The surface this binder covers is a stretch of β-sheet and its neighbouring loops on ketosteroid isomerase from Actinomycetes. The binder is a helical miniprotein of 86 residues.

Target sequence: MTARTTPTVRGTAHTGGRRTSAGCAAVGERTIHGVTHREFTKLPELYAEDAVVEHPFAPVGSPERLLRGRDELREHFSRVLTRGLDMRAEDLLVHETADPEVIIAEFNYRGRVAATAEPIEIACVFVIRLRDGRIVSSRDHAHRAASPPGSC

Starting binder: SKKGFFEKMRAVLNEALEKLKKGGKKKDIIKSIVKEFEKIAEEYKTYYTSLLEDMELLIKSAPEDEFDEVIKTMLKFVNKALKIIK

Here is the predicted structure of the unmutated complex.
Amino acid sequence: MTARTTPTVRGTAHTGGRRTSAGCAAVGERTIHGVTHREFTKLPELYAEDAVVEHPFAPVGSPERLLRGRDELREHFSRVLTRGLDMRAEDLLVHETADPEVIIAEFNYRGRVAATAEPIEIACVFVIRLRDGRIVSSRDHAHRAASPPGSC
Amino acid sequence: SKKGFFEKMRAVLNEALEKLKKGGKKKDIIKSIVKEFEKIAEEYKTYYTSLLEDMELLIKSAPEDEFDEVIKTMLKFVNKALKIIK
Repeated sequence: MTARTTPTVRGTAHTGGRRTSAGCAAVGERTIHGVTHREFTKLPELYAEDAVVEHPFAPVGSPERLLRGRDELREHFSRVLTRGLDMRAEDLLVHETADPEVIIAEFNYRGRVAATAEPIEIACVFVIRLRDGRIVSSRDHAHRAASPPGSC
Repeated sequence: SKKGFFEKMRAVLNEALEKLKKGGKKKDIIKSIVKEFEKIAEEYKTYYTSLLEDMELLIKSAPEDEFDEVIKTMLKFVNKALKIIK
């Protein structure tokens, strides 16, 4: 009787070879939506203790351009929280890659600055490596749309 | 310049779609994209070159029946960047 082993391998995914990537995709989606849902105190726990996060389009010399380890990530997410950005991740599509540890997520953050109502749109492509259910590295390519005329 | 970087990416990706429409093979189109991206990376020795490497991983990973959609996805990202950059 192999009921315990088995058919469980097939119960769910119809997206082909995404089962390993499905676990990775879920962690990636949770990270991306966690920013949207203001779960900033829980976000560092999705990362390995020594995780490395890059923001290649951040200004040269800015602290968020390269973040090493959970403590720097906590500080970063705290700064994001205090910016008062009311935005959601939209149009999320997760791509598997040839490396089963790596996914690529494309999406947009859309919303407003809460204090000013300034519209925000940030086009994003995140390249996320996961190991043992945690993010070990991420390169967060992000392009913010220009503000409307007259907002400074 | 940042704009020039993305304009060259757009040109490469548009040409790739054109080759695909003409019945070009995925393997040959990937090889062309990688070669052109290497030229862009050498020209623009910037922090943005990791984007080129990441895009190469994406195209190499795409299943045959999703290859054109992956290229279009890359183009959408590049076009959004160009819309933002003056």

All structures and binding effects here are computed, and none is measured. Each mutant is compared with the baseline, the best design so far. The starting binder has no reliable predicted placement on the target.

What does p.Ile84Gln do in the binder's fourth helix?

Result: The mutant ranks far higher and becomes the baseline. Gln84 hydrogen-bonds to the target's His143 and to the backbone of its Glu121. An isoleucine side chain cannot make such bonds, so the amide may help settle the helix in place.

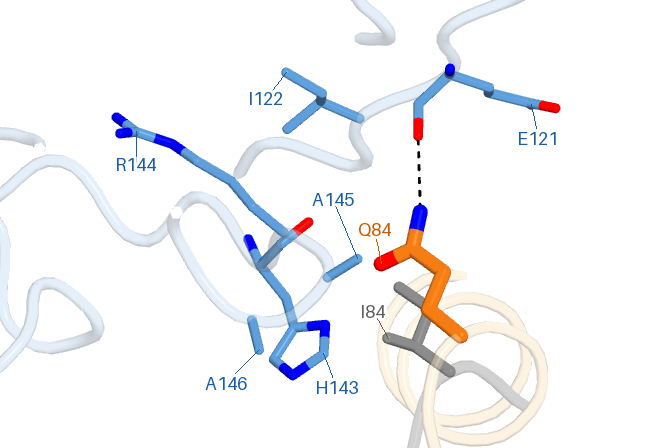
The p.Ile84Gln change near target Glu121 and His143, with the old side chain gray, the new one orange and target residues blue. Dashes in these pictures mark polar contacts in a single prediction; the description keeps to bonds found in a majority of the models.

How do p.Tyr48Phe, p.Phe77Tyr and p.Ala81Glu fare together?

Result: They rank far lower, with no dependable pose. In the baseline, Tyr48 rests on the target's Phe57, Phe77 on its Ala123, Cys124, Val125 and His141, and Ala81 on its His143. Adding a hydroxyl and a charge to the latter two contacts could be costly, but no change is isolated.

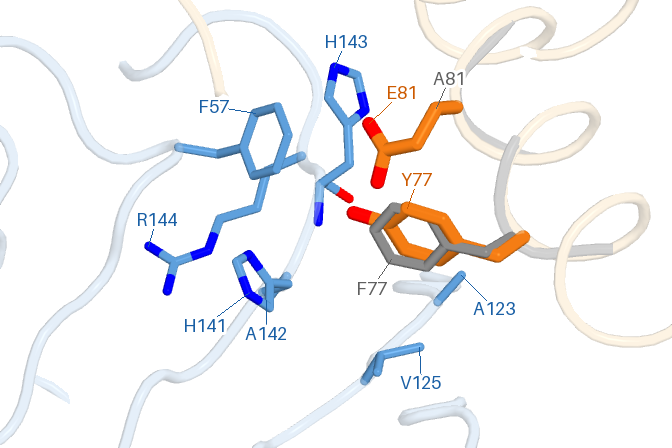
The p.Phe77Tyr and p.Ala81Glu changes laid onto the baseline pose, near target Val125, His141 and His143.

What about p.Ser50Ala, p.Asp54Thr and p.Thr73Ile?

Result: This mutant falls far below the baseline and cannot be placed reliably. Ser50 lies against the target's Arg139, and Thr73 hydrogen-bonds to its Glu106. Asp54 touches target Val127, forms a salt bridge with Arg139 and hydrogen-bonds to His141. Neutral threonine cannot keep that bridge, making it a plausible culprit.

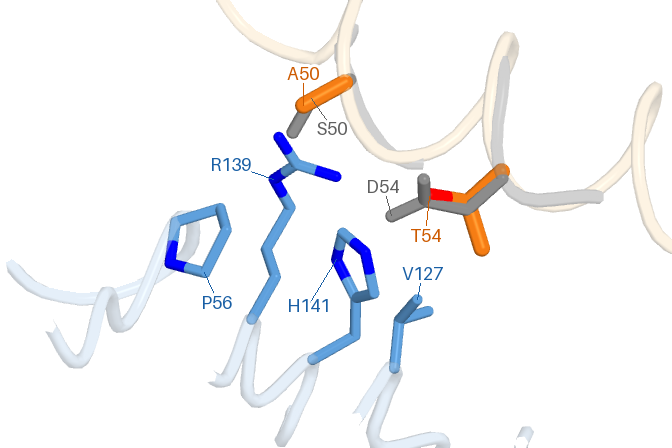
The p.Asp54Thr and p.Ser50Ala changes laid onto the baseline pose, near target Arg139 and His141.

What happens with p.Tyr48Trp, p.Leu51Glu and p.Glu66Asn?

Result: The ranking is far lower and the pose uncertain. Glu66 has no stable contact to lose, but Tyr48 and Leu51 both meet the target's Phe57, and Leu51 also meets its His141. A bulkier ring or a partly buried charge might disrupt this aromatic patch.

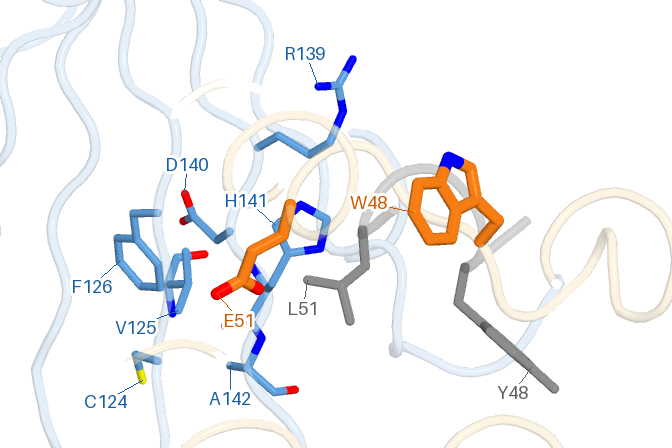
The p.Leu51Glu and p.Tyr48Trp changes laid onto the baseline pose, near target Val125, Arg139 and His141.

How does p.Val70Leu compare?

Result: It ranks far lower. Val70 grazes the target's His95, while the longer leucine grazes both His95 and Glu106. These faint contacts do not explain the drop.

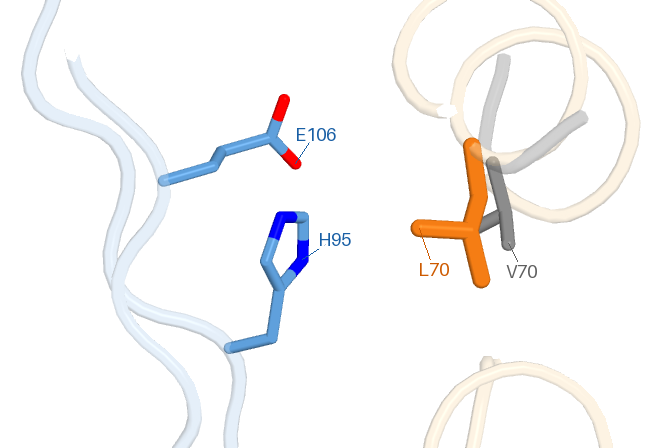
The p.Val70Leu change beside target His95 and Glu106.

Where do p.Tyr48Arg, p.Leu58Ser and p.Pro63Ala land?

Result: They land far lower, without a trustworthy pose. Baseline Leu58 packs against the target's His95 and Ile104, which small, polar serine would probably cover poorly. The mutant also gives up the Tyr48 ring and a loop proline with no lasting target contact, so the cause is unresolved.

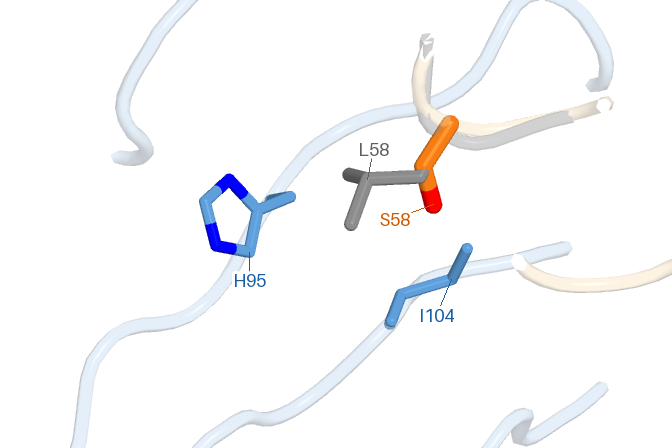
The p.Leu58Ser change laid onto the baseline pose, near target His95 and Ile104.

What comes of p.Lys2Met, p.Tyr48Lys and p.Glu66Asp?

Result: The combination ranks lower. Met2 packs against the target's Phe57, which Lys2 only brushes, and Asp66 gains a salt bridge to target Arg10. However, Lys48 trades packing on Phe57 for a positive charge near the target's Arg65, and binder Gln84 loses its bond to target His143 while gaining contact with Ala145. The losses may outweigh the gains.

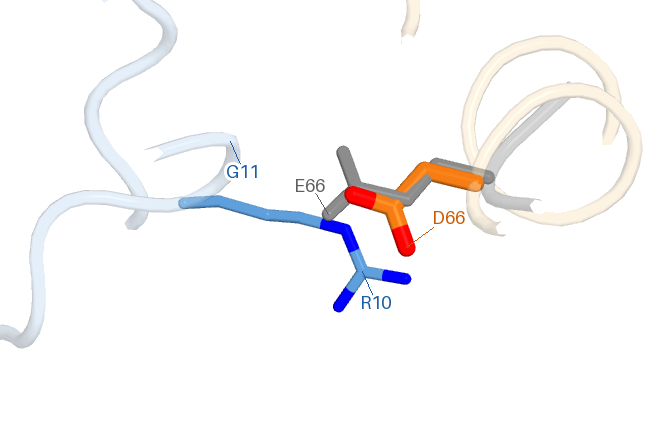
The p.Glu66Asp change beside target Arg10 and Gly11.

What does p.Tyr48Gly do alone?

Result: The mutant ranks lower. Glycine hardly reaches the target's Phe57, the pose shifts, and binder Tyr47 leaves target Pro56 and Arg65. The Tyr48 ring therefore seems to help position this end of the third helix.

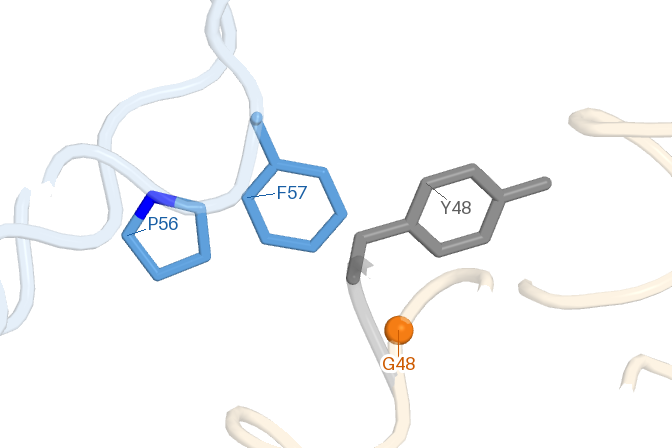
The p.Tyr48Gly change beside target Pro56 and Phe57.

How do p.Ser50Ala and p.Asp54Thr fare alongside p.Lys76Arg?

Result: The ranking is again far lower, with no reliable placement. Lys76 makes no consistent target contact in this baseline. Suspicion falls on the two recurring changes, especially the removal of the charge facing the target's Arg139.

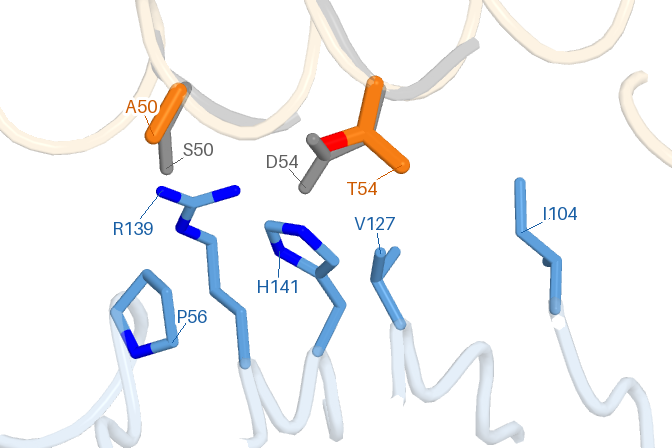
The p.Asp54Thr and p.Ser50Ala changes laid onto the baseline pose, near target Val127, Arg139 and His141.

What is the effect of p.Tyr48Asp?

Result: It ranks below the baseline. Asp48 touches the target's Pro56 instead of Phe57 and sits near the like-charged target Glu54. Binder Tyr47 again loses its contacts with target Pro56 and Arg65. As with glycine, the missing ring is a likely cause, here perhaps compounded by repulsion.

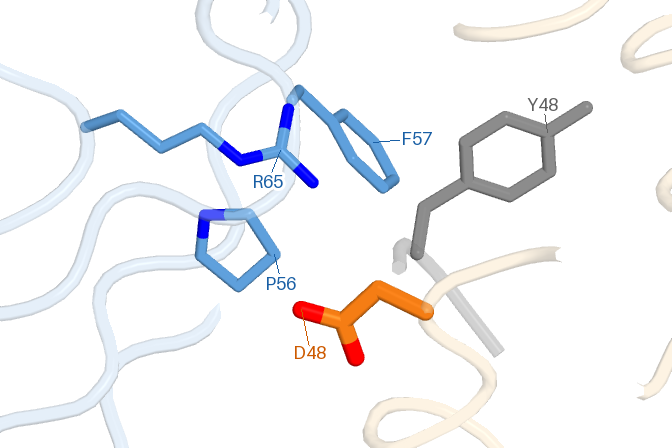
The p.Tyr48Asp change near target Pro56, Phe57 and Arg65.

And p.Asp54Glu?

Result: This single change ranks far lower and leaves the pose unresolved. Glutamate keeps the charge but is one carbon longer. Reaching the target's Arg139 and His141 together, beside its Val127, apparently takes aspartate's geometry as well as its charge.

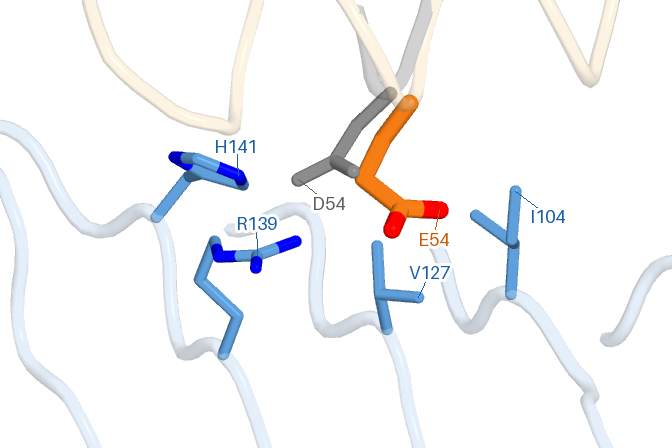
The p.Asp54Glu change laid onto the baseline pose, near target Val127, Arg139 and His141.

What do p.Tyr47Pro, p.Glu66Tyr and p.Thr73Ile do together?

Result: The mutant ranks higher, and all three changes carry forward. Pro47 keeps the tyrosine's contact with target Arg65 but not with Pro56 or Val60. Tyr66, unlike the glutamate, engages the target, packing against Arg10 and hydrogen-bonding to His95. Ile73 gives up the hydrogen bond to target Glu106 but packs against both it and His95.

Elsewhere, binder Lys2 and Gln84 gain hydrogen bonds with target His143, while binder Leu57 leaves target Thr97. Better coverage of His95 may help, though the credit cannot be divided.

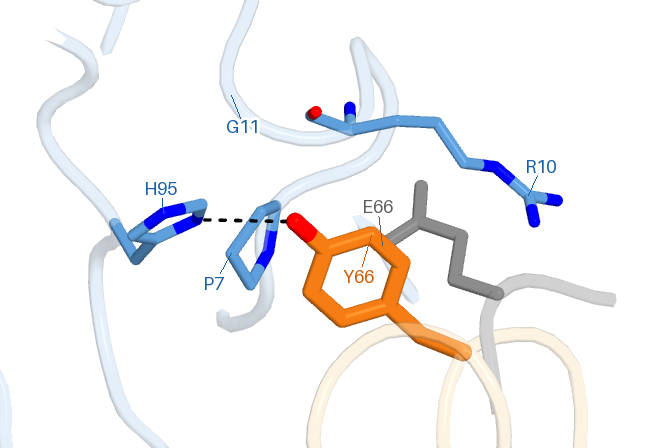
The p.Glu66Tyr change near target Arg10 and His95.

How does p.Val70Leu fare on this baseline?

Result: This time it ranks higher and is kept. Val70 has no persistent contact here, whereas Leu70 lightly touches the target's Ile104. Binder Met74 gains packing on target Val125, while binder Leu51 and Ser61 lose target Phe57 and Thr97, respectively. The reversal suggests that leucine's value depends on its surroundings, perhaps the new residues at binder positions 66 and 73.

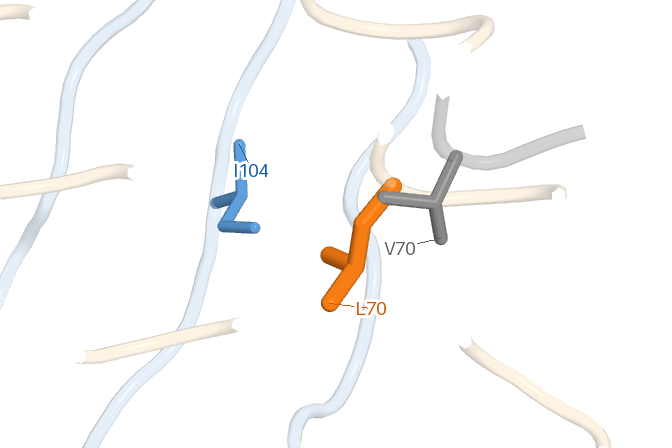
The p.Val70Leu change beside target Ile104.

What follows from p.Lys2Gln, p.Leu70Phe and p.Phe77Tyr?

Result: Together they rank far lower. Gln2 loses the lysine's packing on target Phe57 and its hydrogen bond to His143. Phe70 packs against target Thr97 and Ile104. Tyr77 stays on the sheet and bonds to the backbone of target His141, but loses Phe57 and His143. Contacts along the binder's third helix also rearrange, so the larger side chains may be nudging it out of position.

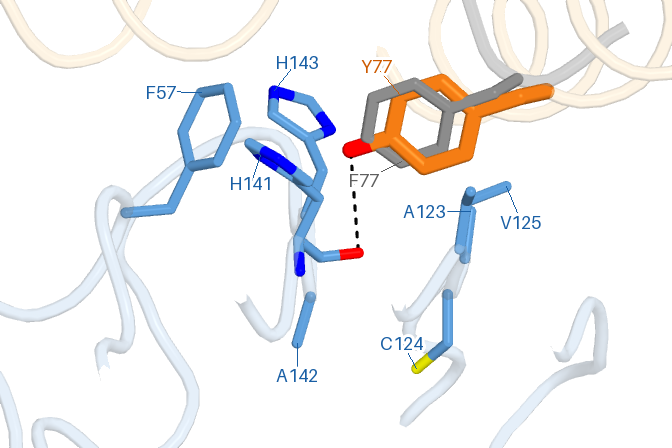
The p.Phe77Tyr change among target Phe57, Val125, His141 and His143.

What about p.Tyr66Phe, p.Lys76His and p.Phe77Tyr?

Result: The mutant ranks far lower and has no convincing pose. In this baseline Tyr66 only skims the target's His95 and Glu96, but Lys76 forms a salt bridge with its Glu106 that mostly neutral histidine is unlikely to keep. Every mutant carrying Tyr77 ranks far lower, although that change is never tested alone.

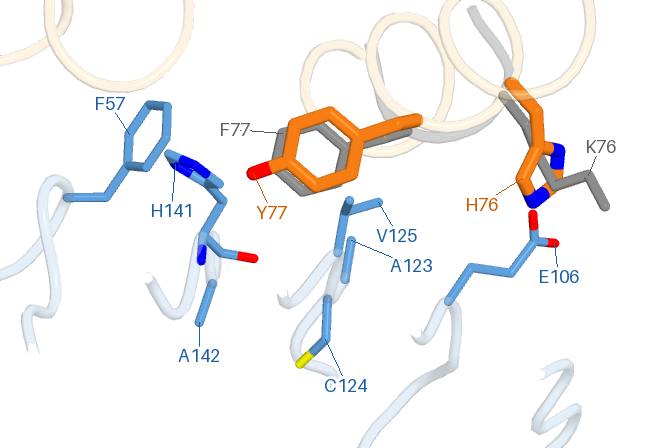
The p.Phe77Tyr and p.Lys76His changes laid onto the baseline pose, near target Glu106, Val125 and His141.

How do p.Ser50Ala, p.Gln84Leu and p.Ile85Met compare?

Result: They rank higher and form the new baseline. Ala50 keeps the serine's contact with target Arg139 and adds Pro56. Leu84 replaces the glutamine's hydrogen bonds with packing against target Glu121, Ala123 and Ala145. Met85, like the isoleucine, rests on target His143. Binder Lys2 and Lys80 lose hydrogen bonds to target His143 and Asn108, respectively.

Nonpolar packing may make up for the lost bonds. Ala50 is tolerated here, which further implicates Thr54 in the earlier mutants containing both.

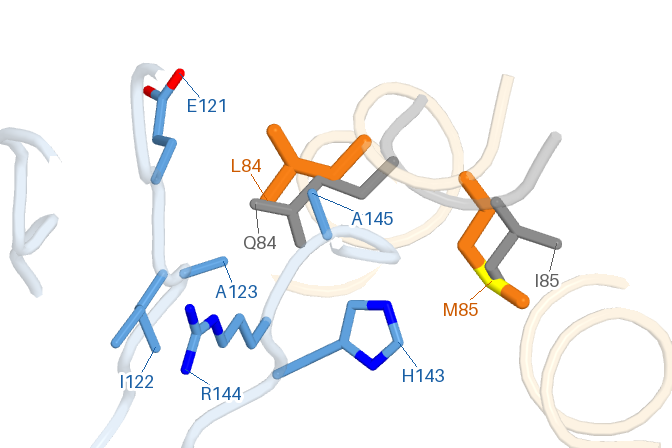
The p.Gln84Leu and p.Ile85Met changes near target Glu121, Ala123, His143 and Ala145.

What happens with p.Lys2Arg, p.Tyr66Glu and p.Ala81Val?

Result: The ranking is far lower. Arg2 loses the target's Phe57 and just reaches its His143, while Glu66 loses the tyrosine's light contacts around target His95. Val81 still meets His143, but binder Phe6, Ala50 and Phe77 lose target His143, Arg139 and His141, respectively. Valine's extra bulk might wedge the surfaces apart, though it is not tested alone.

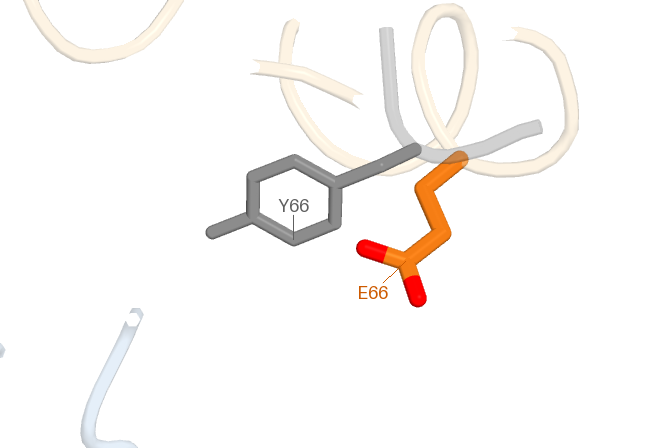
The p.Tyr66Glu change with the old binder laid onto the new pose, and no target residue close enough to draw.

The best design overall carries p.Tyr47Pro, p.Ser50Ala, p.Glu66Tyr, p.Val70Leu, p.Thr73Ile, p.Ile84Leu and p.Ile85Met. It ranks far higher than the start and has a confidently predicted interface.

Final binder: SKKGFFEKMRAVLNEALEKLKKGGKKKDIIKSIVKEFEKIAEEYKTPYTALLEDMELLIKSAPEDYFDELIKIMLKFVNKALKLMK

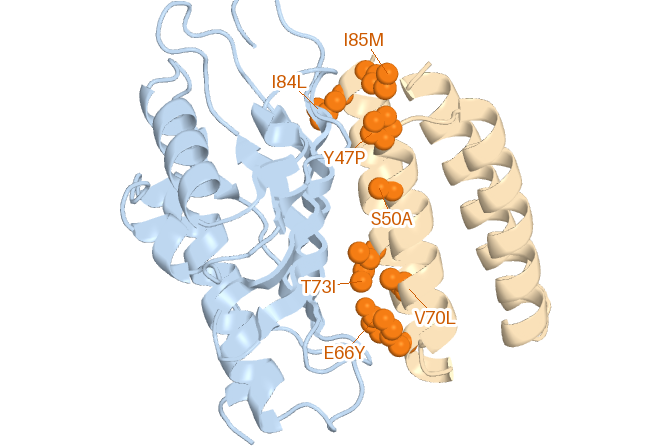
The final complex, with the target pale blue, the binder pale orange and side chains that differ from the start as orange spheres.

For this target, the predictions favor a largely nonpolar face with well-placed charges. In the binder's third helix, they favor Asp54 against target Arg139 and His141, Tyr48 and Leu51 against target Phe57, and Leu58 against target Ile104. Single changes support Asp54 and Tyr48 most directly.

In the fourth helix, they favor Phe77 over the target's Ala123 to Val125, Ile73 on its His95, and small Ala81 with Met85 on its His143. Binder Glu53, Lys76 and Lys80 pair with target Arg139, Glu106 and Glu121, respectively. Position 84 can use glutamine's hydrogen bonds or, with accompanying changes, leucine's packing.

The predictions argue against replacing the binder's Asp54, even with glutamate, or removing its ring at position 48, and less directly against tyrosine at 77 or larger residues at 81. Leucine at binder position 70 is favored only in the later background, so a change there is worth retesting whenever its neighbours change.